# Minibinder mutations against a DUF4325 domain-containing protein

The target is a DUF4325 domain-containing protein from Gammaproteobacteria.

Target sequence: MTVINIAKDFSRTPFGRYLDDGAHSGERFREEVLIPALNTSSSEVVVDFSGLSLGVASSFIEEAFGGLVRKGFDEKSLLRKLKVVDDMGVYQHQVFDFIAQESHRQC

Starting binder sequence: SSEVAEAVRRFFLLYAARGDRYTVEELEEGIRIFEGLREKYRDDPDLAEDLREIIEYARIQLAKAQQ

Co-folded model of the target and the binder:
């Protein structure tokens, strides 16, 4: 089991969608953190949203997680392997909604 | 939640409302607000660093909007 805390392991201020939006974009998180973890972990990958006291943009979440589908991960495999920790459940809903939306778009 | 968290939420609300885009005027106003907050909270090093990163993000968006 691999646990990624965004605030501690990536940025307290994950703002931006693409690499050219800044240092801590959703594209960078996907490419440098999420995909490596998904490819190397034999068990669940847990993404923990705690500690983001200033929030996180929906464009960051969509690029990081909807972008997994665009990069070739299938929704069924993501639903089994990916777990989200979020005290309020708001970011968890967004993560899986973006994955589902992108999966359906590609059908 | 803090004054800073509210300012950041308002800034993101504008972003979402415009389809992930800001106008030059919105970015300039946002930068002024965040610079003021960074000075006000200069004695909180974590918050000051968070504000520095938000200002950096906003300046990158401003440079793009002015191209």
């Amino acid at each position: 089991m691999t646990v990624i805390n965004i605030a501690k392991d990536f940025s307290r201020t994950p703002f931006g969608r693409y690499l050219d939006d800044g240092a801590h974009s959703g594209e960078r998180f996907r490419e440098e953190v999420l995909i490596p973890a998904l490819n190397t972990s034999s068990s669940e990958v847990v993404v923990d949203f705690s500690g983001l006291s200033l929030g996180v943009a929906s464009s960051f979440i969509e690029e990081a997680f909807g972008g997994l589908v665009r990069k070739g991960f299938d929704e069924k495999s993501l639903l089994r392997k990916l777990k989200v920790v979020d005290d309020m459940g708001v970011y968890q809903h967004q993560v899986f909604d973006f994955i589902a939306q992108e999966s359906h778009r590609q059908c | 939640s803090s004054e800073v968290a509210e300012a950041v939420r308002r800034f993101f609300l504008l972003y979402a409302a415009r389809g992930d885009r800001y106008t030059v005027e919105e970015l300039e106003e946002g930068i002024r607000i965040f610079e003021g907050l960074r000075e006000k909270y200069r004695d909180d090093p974590d918050l000051a660093e968070d504000l520095r990163e938000i200002i950096e993000y906003a300046r990158i968006q401003l440079a793009k909007a002015q191209q």

All structures and binding changes here are predicted by a computational model, not measured.

1. V4A/D20G/E53R/I54A is worth a look, because it is predicted to impair binding severely. In the starting binder, Val4, Glu53 and Ile54 rest against target Leu54, Thr13 and Phe15 respectively, and loop residue Asp20 forms a salt bridge with target Arg17. The mutant cannot be placed reliably, so no single mutation can be blamed.

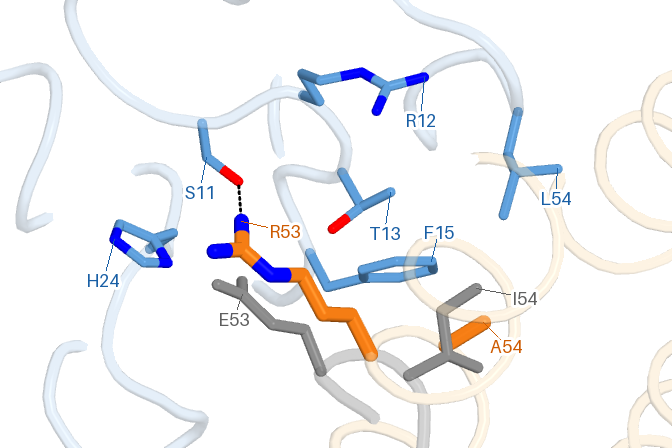
E53R and I54A near target Arg12, Thr13, Phe15 and Leu54, with old side chains gray, new ones orange and target residues blue. These views use one predicted model apiece and draw its polar contacts as dashes; a bond that most other predictions lack is treated as absent in the text.

2. Against the target, the D46E/Q61M form is predicted to perform better than the parent sequence. In binder helix 3, Glu46 makes a salt bridge with target Arg12, which the shorter aspartate hardly reaches. Binder Met61 lies against target Asp21, giving up glutamine's hydrogen bonds to it. The new charge pair may outweigh that loss, and both mutations carry forward.

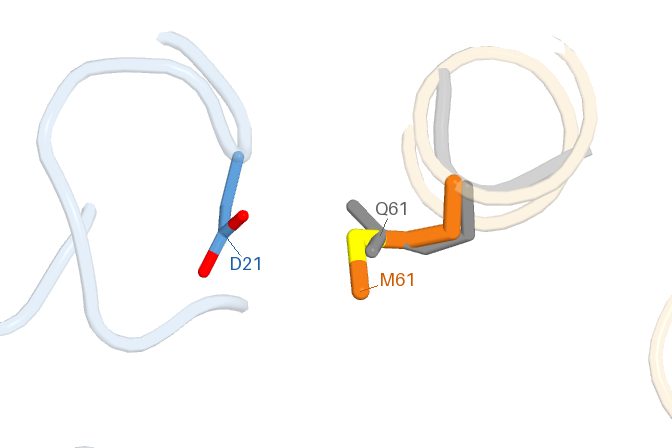
Q61M beside target Asp21.

3. The D50H/I54F mutant is expected to lose much of its affinity. It replaces binder Asp50, which pairs with target Arg12, and enlarges the helix 3 residue facing target Phe15. Lost charge or crowding could be responsible, but there is no dependable model of the complex.

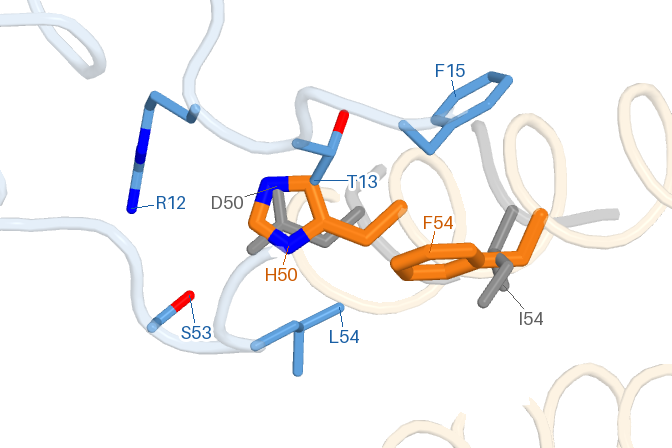
D50H and I54F near target Arg12, Thr13, Phe15 and Leu54.

4. For A16L/E35S, the predicted verdict is a gain. Binder position 16, in helix 1, only grazes target Ser58 before and after, and position 35 in helix 2 makes no lasting contact. Binder Lys64 regains packing against target Asp20, but the mutated residues' own contacts do not explain the result. Both mutations are kept.

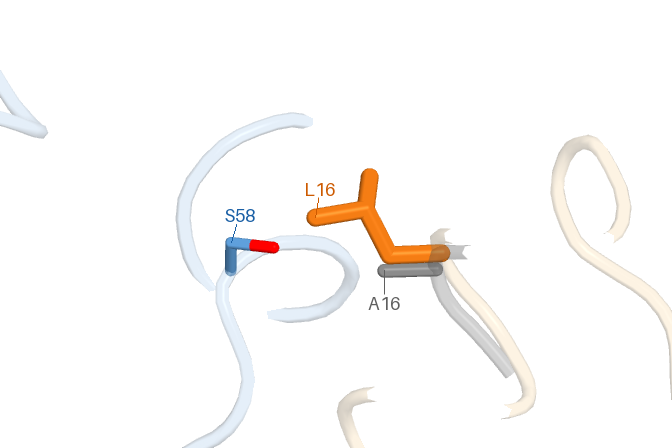
A16L beside target Ser58.

5. D20G/I54A merits attention, because it sharply weakens modelled binding. Binder Gly20 cannot make the salt bridge to target Arg17, and binder Ala54 scarcely reaches target Phe15 in this mutant. Either loss could matter, and this pair does not separate them.

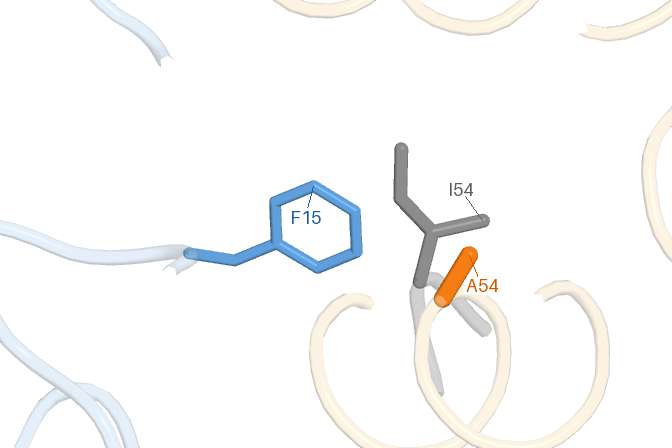
I54A beside target Phe15.

6. The E6A/F12H/D20G form is predicted to perform far worse than the parent sequence. Binder position 6 has no stable target contact. In helix 1, binder His12 keeps phenylalanine's contacts with target Phe15 and Ala57 but drops Val56. The bridge to target Arg17 disappears again, making D20G the common suspect.

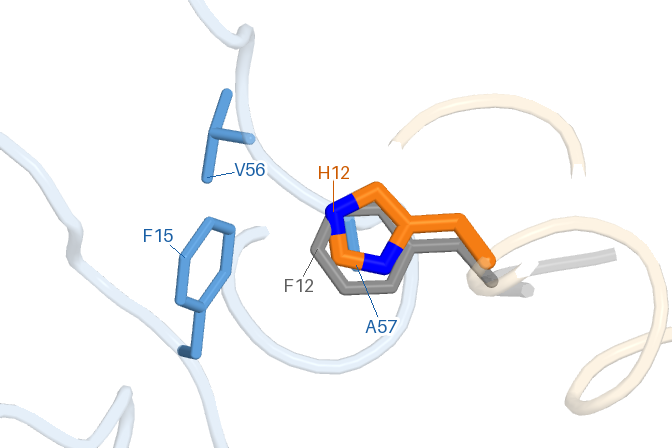
F12H with target Phe15, Val56 and Ala57.

7. The V4I/L47F/D50P/K64D mutant is expected to suffer a large drop in affinity. No reliable bound structure emerges. Proline may distort binder helix 3 while removing a partner of target Arg12, and binder Asp64 would put a negative charge where lysine pairs with target Asp20 and Asp21.

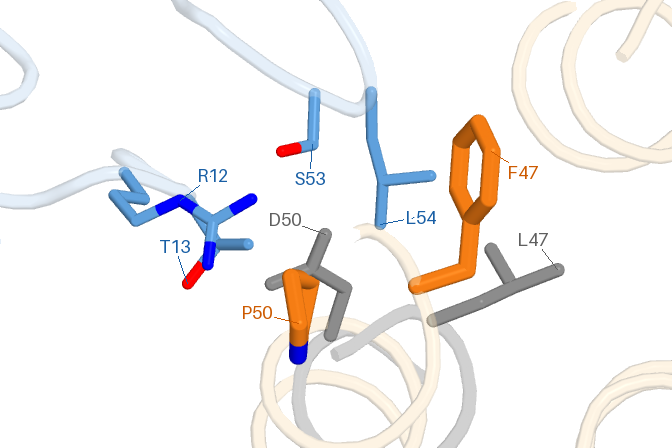
D50P and L47F near target Arg12, Thr13, Ser53 and Leu54.

8. For E53T/K64R, the computed verdict is a large loss. Binder Thr53 makes only marginal contact with target Thr13, where glutamate packs. Binder Arg64 keeps the salt bridge to target Asp21 but trades the one to target Asp20 for a backbone hydrogen bond. Preserving a charge evidently need not preserve its pairings, though either mutation may be at fault.

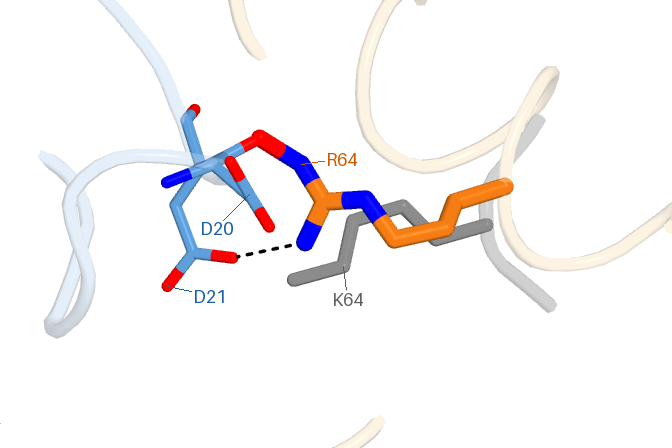
K64R with target Asp20 and Asp21.

9. F12V/L47R/E53K/I60V deserves a look, because it is predicted to impair binding greatly. It removes the binder ring lying against target Phe15, Val56 and Ala57, puts a charge near hydrophobic target Leu54, and alters side chains facing target Thr13 and Asp21. The mutant's placement is too uncertain to say which matters.

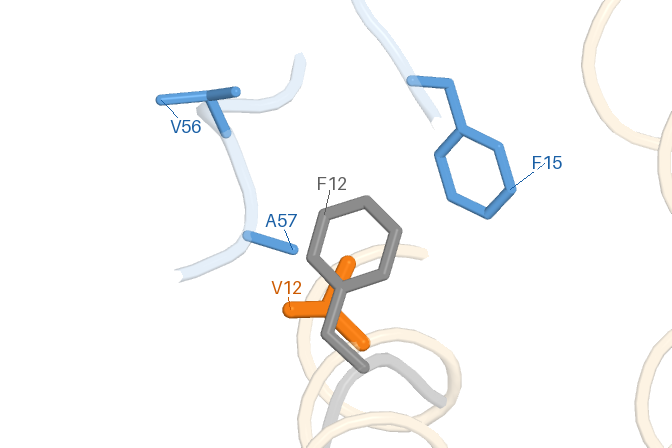
F12V with target Phe15, Val56 and Ala57.

10. Against the target, the V4P/F12H/L27A/I54A form is modelled as performing better than the parent sequence. Binder Pro4 largely lets go of target Leu54, but binder Ala5 takes up that contact. Binder His12 and Ala54 both touch target Phe15, now joined by binder Val8, while Ala27 in helix 2 has no lasting contact. The helices may settle differently around the smaller side chains. All four mutations are kept, and the tolerance of F12H and I54A here adds to the suspicion of D20G in mutants 5 and 6.

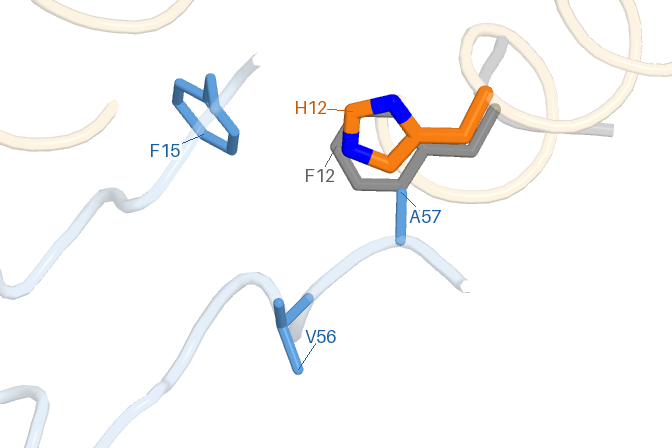
F12H beside target Phe15, Val56 and Ala57.

11. The A5G/D50A/E53V mutant is expected to lose a great deal of affinity. Binder Ala50 still touches target Leu54, but gives up the salt bridge to target Arg12, the hydrogen bond to target Ser53 and contact with target Thr13. Binder Gly5 hardly reaches target Leu54. New packing between binder Val53 and target Phe15 apparently cannot compensate.

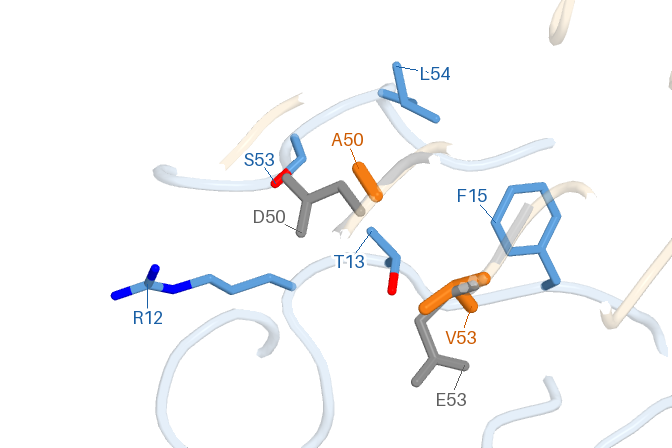
D50A and E53V near target Arg12, Thr13, Phe15, Ser53 and Leu54.

12. For L16D/R18G/E53R, the predicted verdict is a gain. Binder Asp16 forms a hydrogen bond with target Ser58, which leucine only brushes. Binder Arg53 stays against target Thr13 despite the charge reversal, and binder position 18 remains without a stable contact. A carboxylate suits a serine hydroxyl, so the new bond plausibly contributes, though it is not tested alone. All three mutations carry forward.

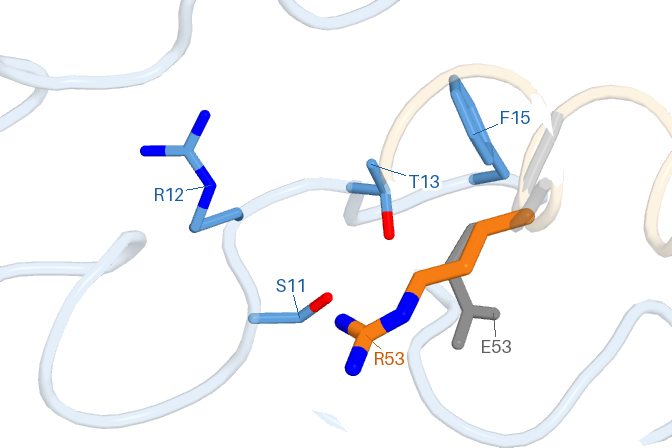
E53R near target Ser11, Arg12, Thr13 and Phe15.

13. Y57R/M61Y is worth examining, because it badly impairs computed binding. In the parent sequence, binder Tyr57 covers target Phe15 and Gly16, and binder Met61 meets target Asp21. Losing the first ring or adding the second could disrupt the fit of helix 3, but the mutant has no trustworthy bound arrangement.

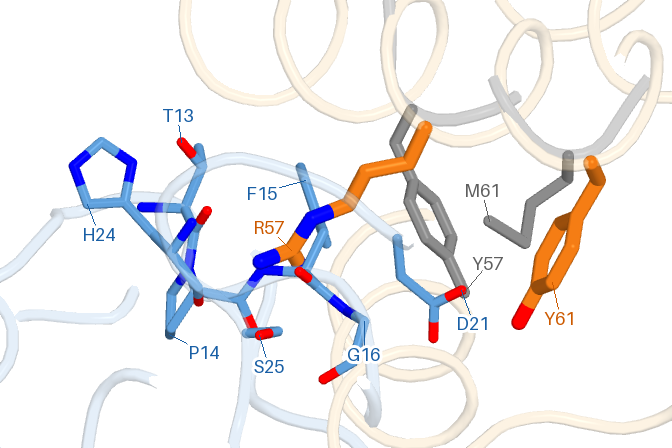
Y57R and M61Y laid onto the parent sequence's pose, near target Phe15, Gly16 and Asp21.

14. The D20E/L47W/Y57V/I60R form is predicted to perform far worse than the parent sequence. Binder Glu20 keeps the bridge to target Arg17 and adds a hydrogen bond to target Ser59, while binder Trp47 lies against target Ser53 and Leu54. However, binder Val57 misses target Gly16, binder position 60 shifts from target Asp21 to Gly22, and binder Glu46 and Ala5 lose target Arg12 and Leu54 respectively. The added contacts seem worth less than those lost.

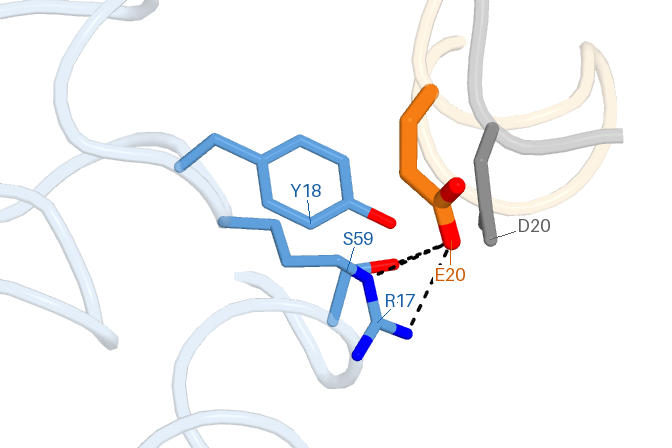
D20E with target Arg17, Tyr18 and Ser59.

15. The H12Y/Y57W mutant is expected to have much lower affinity. Both larger rings retain the existing contacts. Binder Tyr12 also reaches target Val56, and binder Trp57 forms a hydrogen bond with the backbone of target Asp21. The contacts do not account for this loss.

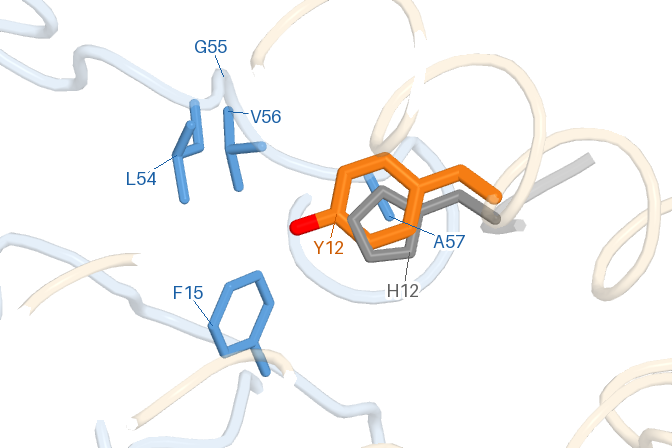
H12Y near target Phe15, Leu54, Val56 and Ala57.

16. For A5G/L51Y, the computed verdict is a loss. Binder Tyr51 and Leu47 in helix 3 now lean on target Leu54, while binder Gly5 only skims it. Binder Glu46 also loses its salt bridge to target Arg12. That loss, or glycine's tendency to loosen a helix, may explain the result.

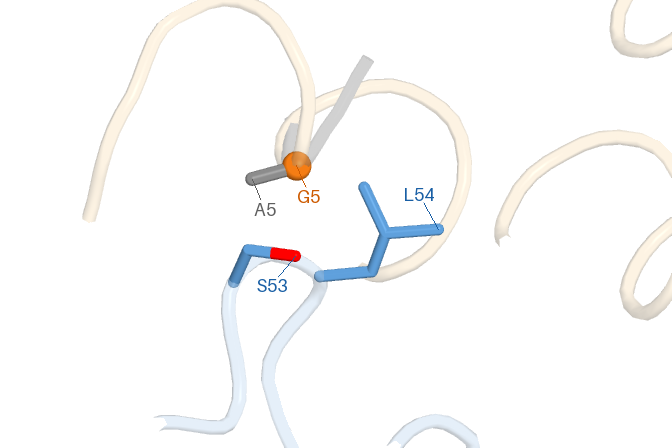
A5G beside target Ser53 and Leu54.

The best design overall is mutant 12, which has a confidently modelled interface and is predicted to bind far better than the starting binder. Relative to the start, it carries V4P, F12H, A16D, R18G, L27A, E35S, D46E, E53R, I54A and Q61M.

Final binder sequence: SSEPAEAVRRFHLLYDAGGDRYTVEEAEEGIRIFSGLREKYRDDPELAEDLRRAIEYARIMLAKAQQ

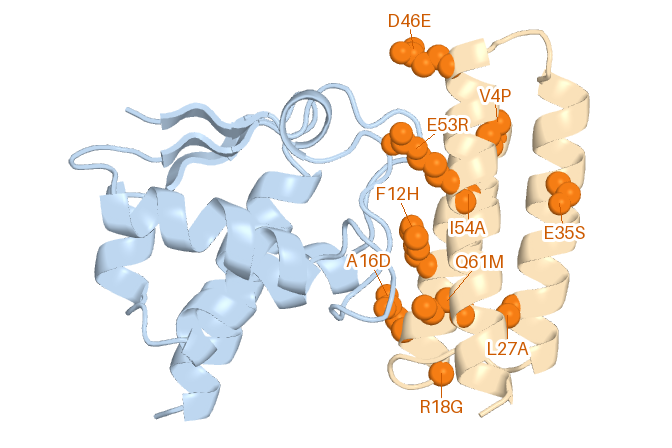
The whole final complex, with the target pale blue, the binder pale orange and side chains that differ from the start as orange spheres.

The predictions favor a binder that covers target Phe15 and Leu54 with helices 1 and 3 and surrounds them with complementary charges. Small hydrophobic side chains at binder positions 5 and 8 suit target Leu54, while binder His12, Ala54 and Tyr57 fit around target Phe15. Acidic binder residues are favored at 46 and 50 for target Arg12, at 20 for target Arg17, and possibly at 16 for target Ser58. Binder Lys64 pairs with target Asp20 and Asp21, with binder Ile60 and Met61 packing alongside. Binder position 53 accepts a long side chain of either charge against target Thr13.

Because every mutant combines mutations, these preferences are inferences. The predictions argue against glycine at binder positions 5 or 20, against replacing binder Asp50, Tyr57 or Lys64, and against adding larger rings around target Phe15 and Leu54, even where they bring extra contacts.